# Mutating a minibinder against a DUF3168 domain-containing protein

The target is a DUF3168 domain-containing protein from Bacteria candidate phyla, possibly a single domain of it.

Target sequence: MIIDTKELLGKIQSLIQSISSPLLEPLKRAKILAEAPLQEPKAMVLQCSILPPTVESEVSKIAILRCQLSAEGSKVSDNQLFLLLEGFAELLCSENTDLGTEVYSITEAGGSPGMVDEKGRNIRVKDFYIRYMI

Starting binder: SSLQEINLKKAIYSFLVLMQLQEEIPEKYREEVRRIAERAIKGEISIDEAVERLRKVVKKTKGMPPRIRRVALRMLERIRREYEEFVKEELKQ

Backbone model:
């Protein structure tokens, strides 16, 4: 079994659209992309990419899902991005979340400190271990 | 074919490993799963019988995380479908 990136992004989009928390509402307006945009958008961007998986066992693989959240620094502070990503992580790692493709475990793997690009966008990254049956 | 049968047994083994990894599940259920799966892999019971028994164990197991229950049932349904295809192919021969 191979993780289908398009299917995974669709499930993440659906998960975000189901948010009822006022604190996480800004995520609903984010653009969800698999790759960096060619032009920097003004909107919040959640870039989700899957690094090449490695063999965990005869019957399972592990991959890193890298989620990068970015937004204009004048509109969304670094602390706001941190809180949004923490809420996103809690949502993604919930036992009720279904990422399909026989994913049996989703756990936090680490993240980056706050960063700022040359155009003043705040950036934070959070990684997740995705374990799935083959 | 013998390839189909090998793949079915590999799928049952994958299911067994998933269930053995679940420390939240009471040991008696993990032991029941192991017994059924091993007998199917050894050919002591049919794959159809094994899938039916395993589905019942998964549905009645308390304490299983919802994601795990969902994955386990999906794996068993796939095995059931592939077994039906295996039987159809054998009947053509």
């Amino acid at each position: 079994m191979i993780i289908d990136t398009k299917e995974l992004l669709g499930k993440i989009q659906s998960l975000i659209q189901s948010i009822s928390s006022p604190l996480l509402e800004p995520l609903k307006r984010a653009k969800i992309l698999a790759e960096a945009p060619l032009q920097e958008p003004k909107a919040m961007v959640l870039q989700c990419s899957i690094l090449p998986p490695t063999v965990e066992s005869e019957v399972s693989k592990i991959a890193i899902l890298r989620c990068q959240l970015s937004a204009e620094g004048s509109k969304v502070s670094d602390n706001q991005l941190f809180l949004l990503l923490e809420g996103f992580a809690e949502l993604l790692c919930s036992e009720n979340t279904d990422l399909g493709t026989e994913v049996y475990s989703i756990t936090e793997a680490g993240g980056s400190p706050g960063m700022v690009d040359e155009k003043g966008r705040n950036i934070r990254v959070k990684d997740f271990y995705i374990r799935y049956m083959i | 074919s013998s390839l189909q049968e090998i793949n079915l047994k590999k799928a049952i083994y994958s299911f067994l490993v998933l269930m053995q990894l679940q420390e939240e599940i009471p040991e008696k259920y993990r032991e029941e799963v192991r017994r059924i799966a091993e007998r199917a892999i050894k050919g002591e019971i049919s794959i159809d019988e094994a899938v039916e028994r395993l589905r019942k164990v998964v549905k009645k197991t308390k304490g299983m995380p919802p994601r795990i229950r969902r994955v386990a049932l999906r794996m068993l349904e796939r095995i059931r479908r592939e077994y039906e295809e295996f039987v159809k192919e054998e009947l053509k021969q």

All structures and mutation effects described here are computer predictions, not laboratory measurements.

## Round 1: Tyrosine in place of Ser14

The binder's Ser14, in helix 1, rests against the target's Val59. With tyrosine here, predicted affinity decreases, and the starting sequence remains the working design. The variant has no reliable bound pose, so its contacts cannot be read. One possibility is that a large, rigid ring does not fit where the small serine sat.

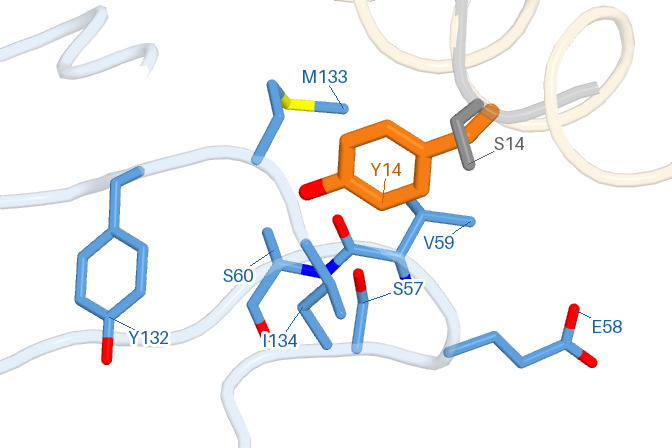
Tyrosine in place of Ser14, overlaid on the earlier pose near Glu58, Val59 and Met133, with the old side chain gray, the new one orange and target residues blue. Each close-up shows one of several predicted models, with close polar atoms joined by dashes; only those that persist from model to model count as bonds in the text.

## Round 2: Histidine in place of Val71

Val71, in the binder's helix 4, lies against the target's Glu102 and Tyr104. The modelled interaction gets weaker with histidine, and valine stays. Again the binder cannot be placed with confidence. A polar ring may be a poor substitute for a compact hydrophobic group next to Tyr104.

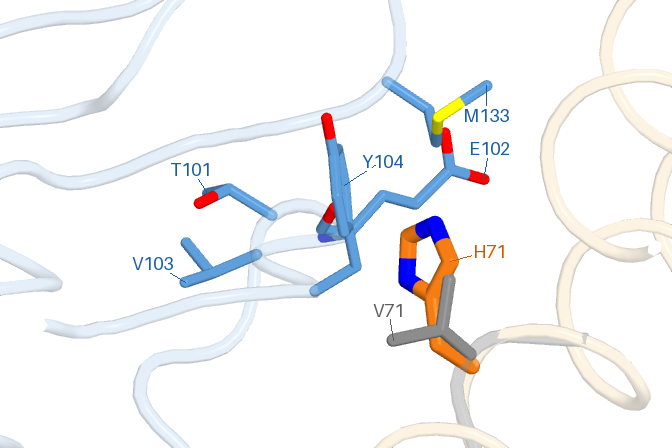
Histidine in place of Val71, overlaid on the earlier pose near the target's Glu102, Tyr104 and Met133.

## Round 3: Arginine in place of Pro65

Pro65, in the binder loop just before helix 4, only grazes the target's Glu95. Predicted affinity increases with arginine, and the mutation enters the working design. Arg65 lies against Glu95 and forms a salt bridge with it. The likely benefit is that a long, positively charged side chain can pair with an acidic group that proline has no means of engaging.

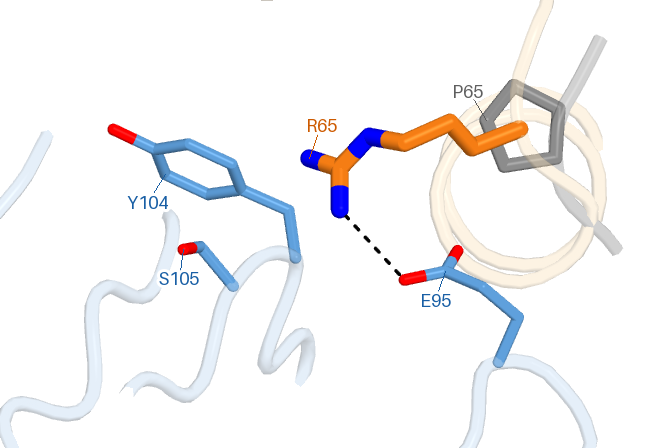
Arginine in place of Pro65, with the target's Glu95, Tyr104 and Ser105.

## Round 4: Glutamate in place of Lys28

Lys28, in the binder's helix 2, has no lasting contact with the target. Reversing its charge leaves computed binding about the same, and the mutation is not kept. Glu28 makes no lasting contact either, so the position is probably too remote for its charge to matter.

The binder's Arg74 does pick up a contact with the target's Thr101. This recurs in several unrelated variants with differing outcomes, so it says little about any one mutation.

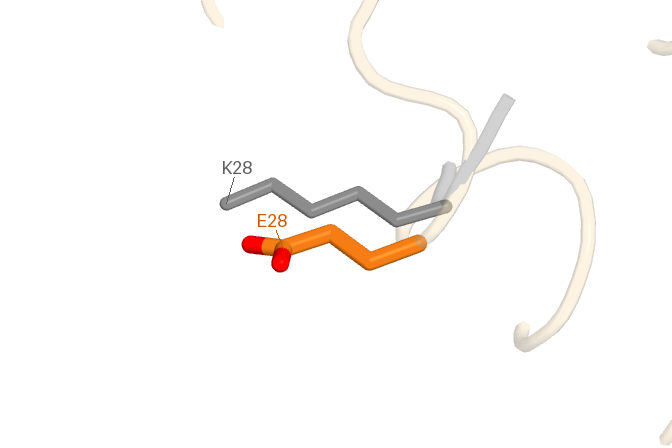
Glutamate in place of Lys28, with no target residue close enough to be drawn.

## Round 5: Lysine in place of Arg67

The binder's Arg67, in helix 4, hydrogen-bonds to the target backbone at Leu92, Ser94 and Thr97. It also has a backbone hydrogen bond and a salt bridge with Glu95, and presses against Glu95, Tyr104 and Ile106. Predicted affinity is lower with lysine, so arginine stays.

Lys67 retains the hydrogen bonds to Ser94 and Glu95 and the packing with Glu95 and Tyr104, but loses the rest. Positive charge alone seems insufficient. Arginine's flat guanidinium group can donate hydrogen bonds over a wider span than lysine's amine.

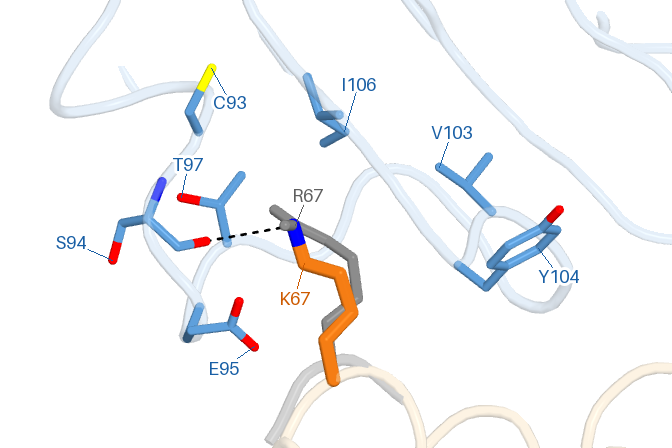
Lysine in place of Arg67, with the target's Ser94, Glu95, Thr97, Tyr104 and Ile106.

## Round 6: Tryptophan in place of Leu18

In the starting complex, Leu18 of binder helix 1 nestles against the target's Tyr104 and Met133. Computed binding goes down with tryptophan, which is set aside.

Trp18 touches the same residues, but the surrounding contacts change. The binder's Tyr13 and Ser14 leave the target's Val59, Val71 leaves Glu102, and Val17 gains a contact with Glu58. The bulky indole may be accommodated only by displacing its neighbours.

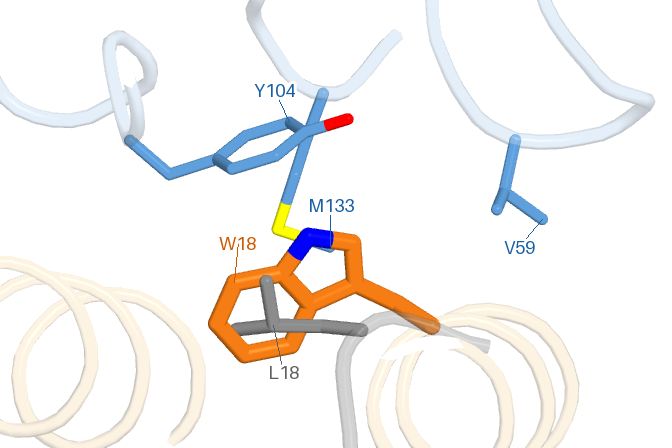
Tryptophan in place of Leu18, with the target's Val59, Tyr104 and Met133.

## Round 7: Serine in place of Pro66

Pro66 begins the binder's helix 4 and leans on the target's Glu95. Serine makes no appreciable difference to predicted affinity, and the working design keeps proline. Ser66 only brushes Glu95 and Asn96, which suggests that the proline's packing contributes little.

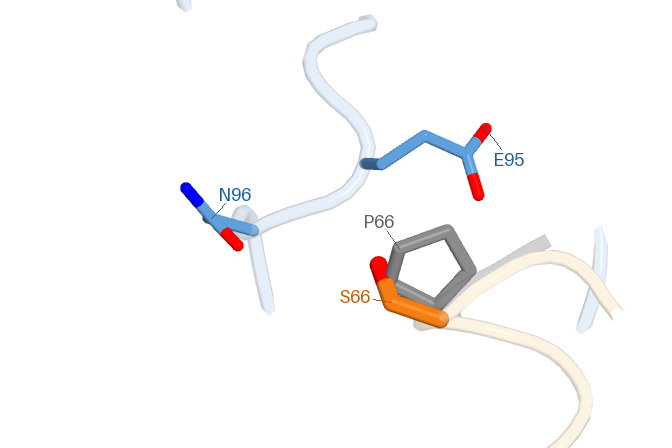
Serine in place of Pro66, with the target's Glu95 and Asn96.

## Round 8: Tyrosine in place of Arg70

Arg70, on binder helix 4, hydrogen-bonds to the target backbone at Glu95 and Thr97 and lies against Asp98. With tyrosine, the modelled interaction gets much weaker, and the mutation is dropped.

Tyr70 still touches Asp98, but the hydrogen bonds disappear, as does the salt bridge from the binder's Arg74 to Asp98. This acidic loop appears to need flexible, positively charged hydrogen-bond donors, a role that a neutral ring fills poorly.

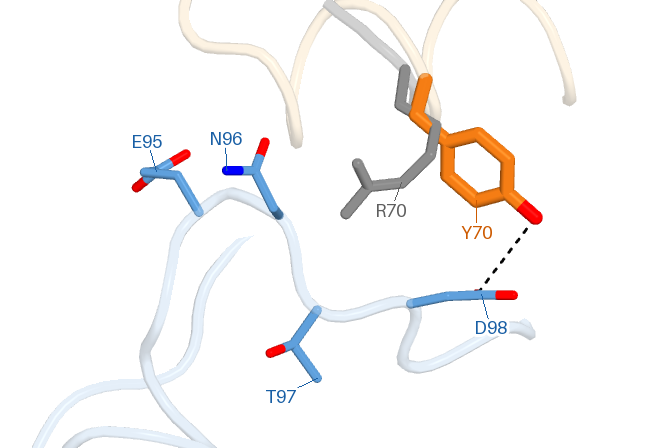
Tyrosine in place of Arg70, with the target's Glu95, Asn96, Thr97 and Asp98.

## Round 9: Phenylalanine in place of Tyr13

Tyr13, in binder helix 1, sits against the target's Val59, and phenylalanine removes only its hydroxyl. Computed binding is essentially unchanged, and tyrosine is retained. Phe13 covers Val59 too, so at this stage the ring seems to matter more than the hydroxyl.

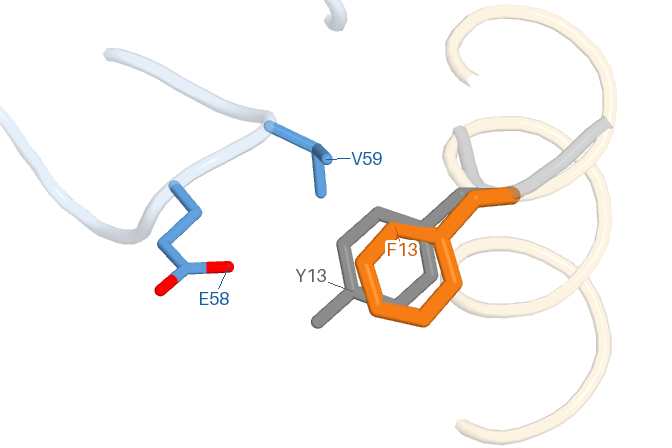
Phenylalanine in place of Tyr13, with the target's Glu58 and Val59.

## Round 10: Methionine in place of Arg65

The binder's Arg65 meets the target's Glu95 through both packing and a salt bridge. Predicted affinity decreases with methionine, and arginine remains.

Met65 preserves the packing but cannot pair charges. The binder's Arg67 also loses its salt bridge to Glu95, while Arg70 trades its hydrogen bond to the Glu95 backbone for one to Asn96. Arg65 may therefore help organize its neighbours around Glu95.

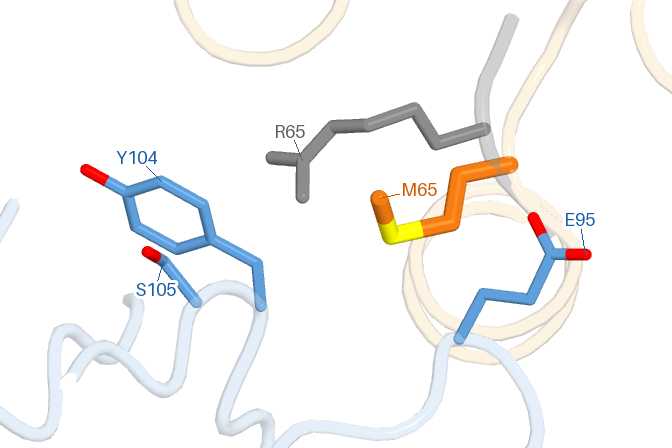
Methionine in place of Arg65, with the target's Glu95, Tyr104 and Ser105.

## Round 11: Leucine in place of Arg65

Here a shorter, branched side chain replaces the arginine paired with the target's Glu95. Predicted affinity is far lower, and the working design is unchanged.

Leu65 touches Glu95, but its own salt bridge is gone, along with those polar contacts from the binder's Arg67 and Arg70 that methionine also disturbed. The missing charge probably hurts in both cases, though the contacts do not explain why leucine costs more.

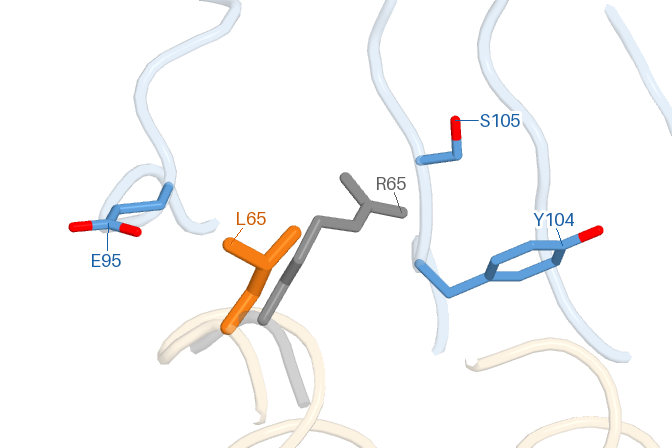
Leucine in place of Arg65, with the target's Glu95, Tyr104 and Ser105.

## Round 12: Isoleucine in place of Ser14

The binder's Ser14 still offers only a small polar group to the target's Val59. With isoleucine, the modelled interaction gets stronger, and Ile14 joins Arg65 in the working design.

Ile14 contacts Val59 and also reaches the target's Met133. Taken with the tyrosine of round 1, this suggests that the spot welcomes a medium-sized hydrophobic side chain but lacks room for a long aromatic one.

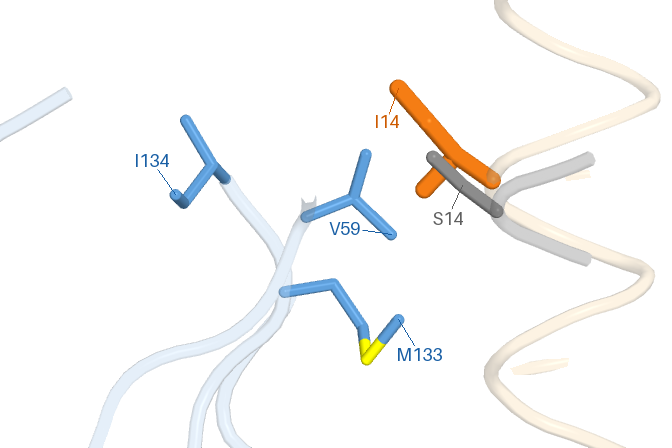
Isoleucine in place of Ser14, with the target's Val59, Met133 and Ile134.

## Round 13: Phenylalanine in place of Arg65

An aromatic ring now replaces the binder arginine that bridges to the target's Glu95. Computed binding goes down sharply, so Arg65 stays. Phe65 touches Glu95 without a salt bridge, again pointing to a need for positive charge.

Contacts along binder helix 1 change as well. Ile14 leaves the target's Val59 and Met133, Tyr13 switches its hydrogen bond from Glu58 to the Ile134 backbone, and Gln20 reaches Ser57 and Val59.

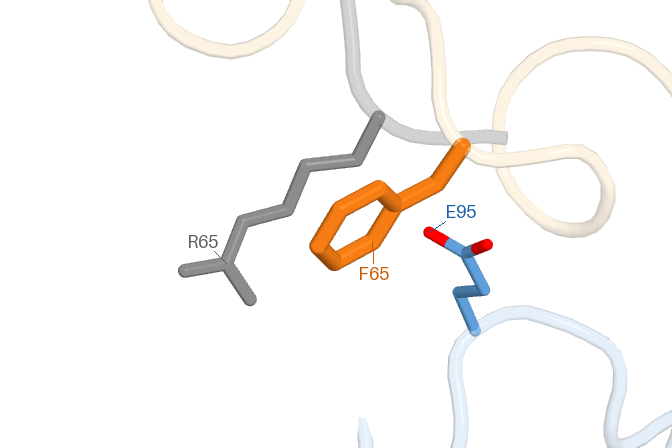
Phenylalanine in place of Arg65, with the target's Glu95.

## Round 14: Asparagine in place of Arg74

Arg74, on binder helix 4, forms a salt bridge with the target's Asp98 and rests on Thr101. Asparagine brings a large decrease in predicted affinity and is discarded. Asn74 holds no stable contact with the target, presumably because it lacks both the reach and the charge to engage Asp98.

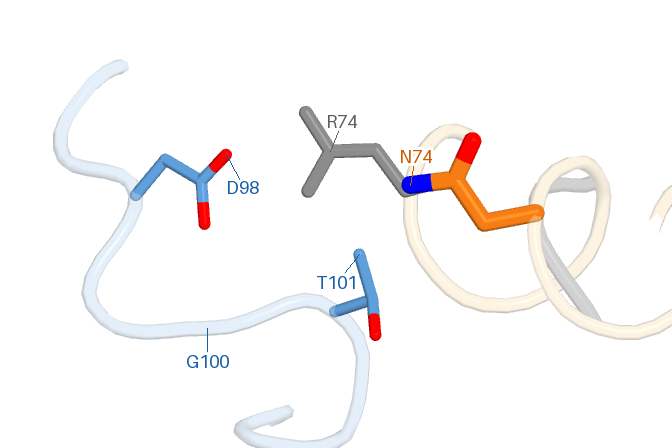
Asparagine in place of Arg74, with the target's Asp98, Gly100 and Thr101.

## Round 15: Arginine in place of Tyr13

In the current working design, the binder's Tyr13 hydrogen-bonds to the target's Glu58 as well as covering Val59. The modelled interaction becomes much weaker with arginine, and Tyr13 stays.

Despite the nearby glutamate, Arg13 finds no consistent partner. Since phenylalanine was tolerated, the loss of an aromatic face against Val59 is the likely cause. Putting a positive charge near an acidic residue does not guarantee a salt bridge.

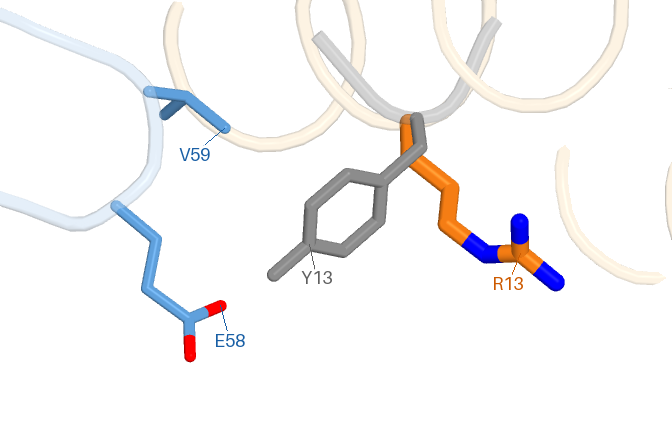
Arginine in place of Tyr13, with the target's Glu58 and Val59.

## Round 16: Glutamine in place of Arg67

The binder's Arg67 grips the target loop at Ser94, Glu95 and Thr97 while lying against Tyr104 and Ile106. With glutamine, predicted affinity is much lower, and the mutation is not carried forward.

No trustworthy pose emerges for this variant. Glutamine can donate hydrogen bonds but is shorter and neutral. Together with the lysine result, this suggests that the site needs both arginine's charge and its shape.

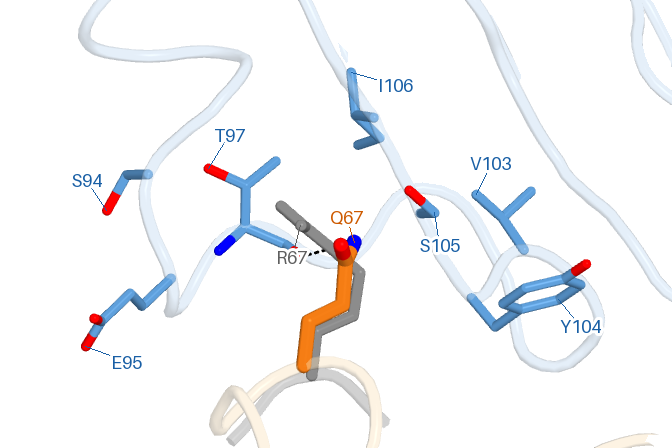
Glutamine in place of Arg67, with the target's Ser94, Glu95, Thr97, Tyr104 and Ile106.

## Round 17: Phenylalanine in place of Gln22

Gln22, in binder helix 1, makes only glancing contact with the target's Tyr104. Computed binding goes up with phenylalanine, which becomes part of the working design.

Phe22 itself has no persistent contact with the target. Instead, the binder's Leu16 settles against Glu58 and Val59, Tyr13 moves its hydrogen bond from Glu58 to the Ile134 backbone, and Ile14 leaves Val59 and Met133. The mutation may act indirectly by reseating helix 1. However, a partly similar rearrangement accompanied the loss in round 13, so these contacts do not fully explain the gain.

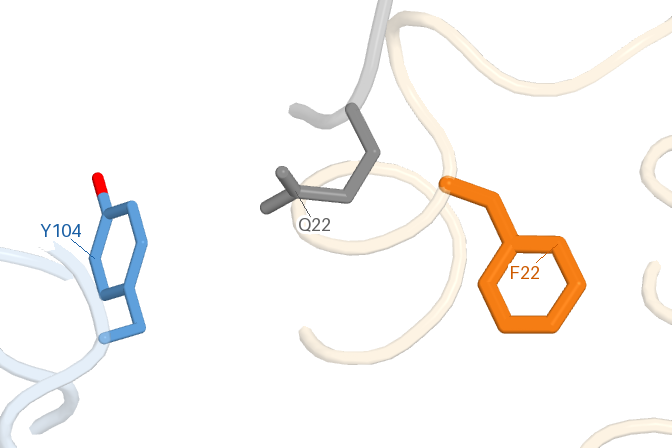
Phenylalanine in place of Gln22, with the target's Tyr104.

## Round 18: Methionine in place of Val71

The binder's Val71 now touches only the target's Tyr104. Predicted affinity decreases with methionine, so valine is kept.

Met71 spreads across the target from Thr101 to Tyr104 and reaches Met133. Meanwhile, the binder's Gln20 loses contact with Met133, and Met75 with Glu102. Touching more of the target need not help if neighbours are crowded out. Like histidine, methionine may simply be too large here.

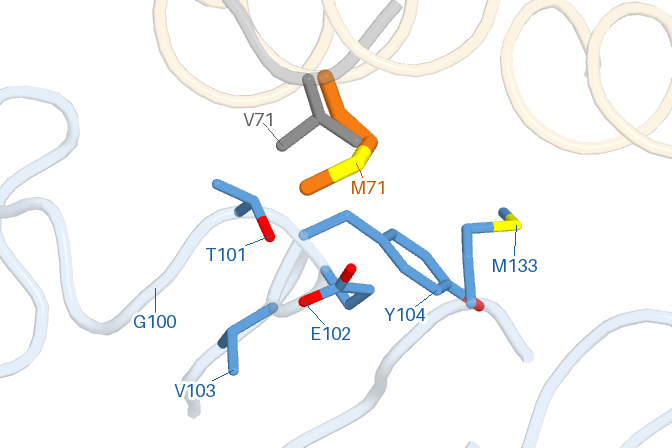
Methionine in place of Val71, with the target's Thr101, Glu102, Val103, Tyr104 and Met133.

## The resulting design

The best design carries isoleucine in place of Ser14, phenylalanine in place of Gln22 and arginine in place of Pro65. Its predicted affinity is far higher than that of the starting binder, and its interface is modelled with confidence.

Final binder: SSLQEINLKKAIYIFLVLMQLFEEIPEKYREEVRRIAERAIKGEISIDEAVERLRKVVKKTKGMRPRIRRVALRMLERIRREYEEFVKEELKQ

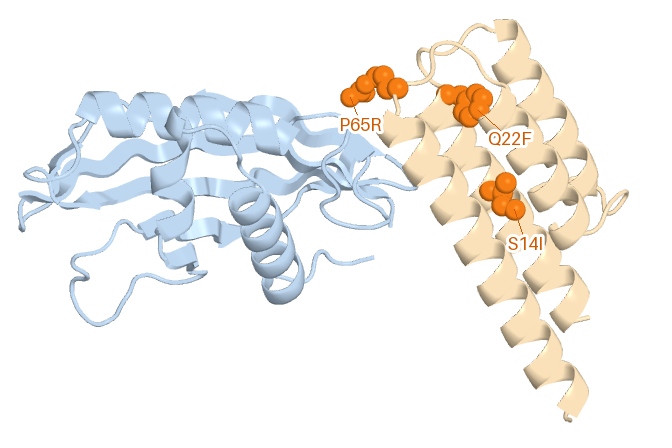
The whole final complex, with the target pale blue, the binder pale orange and the side chains that differ from the start as orange spheres.

## What this target wants from a binder

The predictions favor arginines facing the target's acidic loop from Ser94 to Asp98. The binder's Arg65 and Arg67 pair with Glu95, Arg67 and Arg70 hydrogen-bond to the loop backbone, and Arg74 pairs with Asp98. Every replacement tried for these arginines lowers predicted affinity, even lysine at position 67. Arg78 adds a salt bridge to the target's Glu102, though its importance is untested.

Beside this loop, the target's Val59, Tyr104 and Met133 appear to prefer closely fitted hydrophobic groups. The predictions favor an aromatic ring at binder position 13 and a compact valine at 71. Binder residues Leu16, Val17, Leu21, Ile68 and Met75 complete the packing, while Gln20 hydrogen-bonds to the target's Glu56, Ser57, Ser60 and Tyr104, but none of these was varied. Ile14 and Phe22 each raise computed binding when introduced, although neither holds a steady target contact in the final model.

The predictions argue against uncharged side chains at binder positions 65, 67, 70 and 74, against arginine at 13, and against excess bulk, as with tyrosine at 14, tryptophan at 18, and histidine or methionine at 71.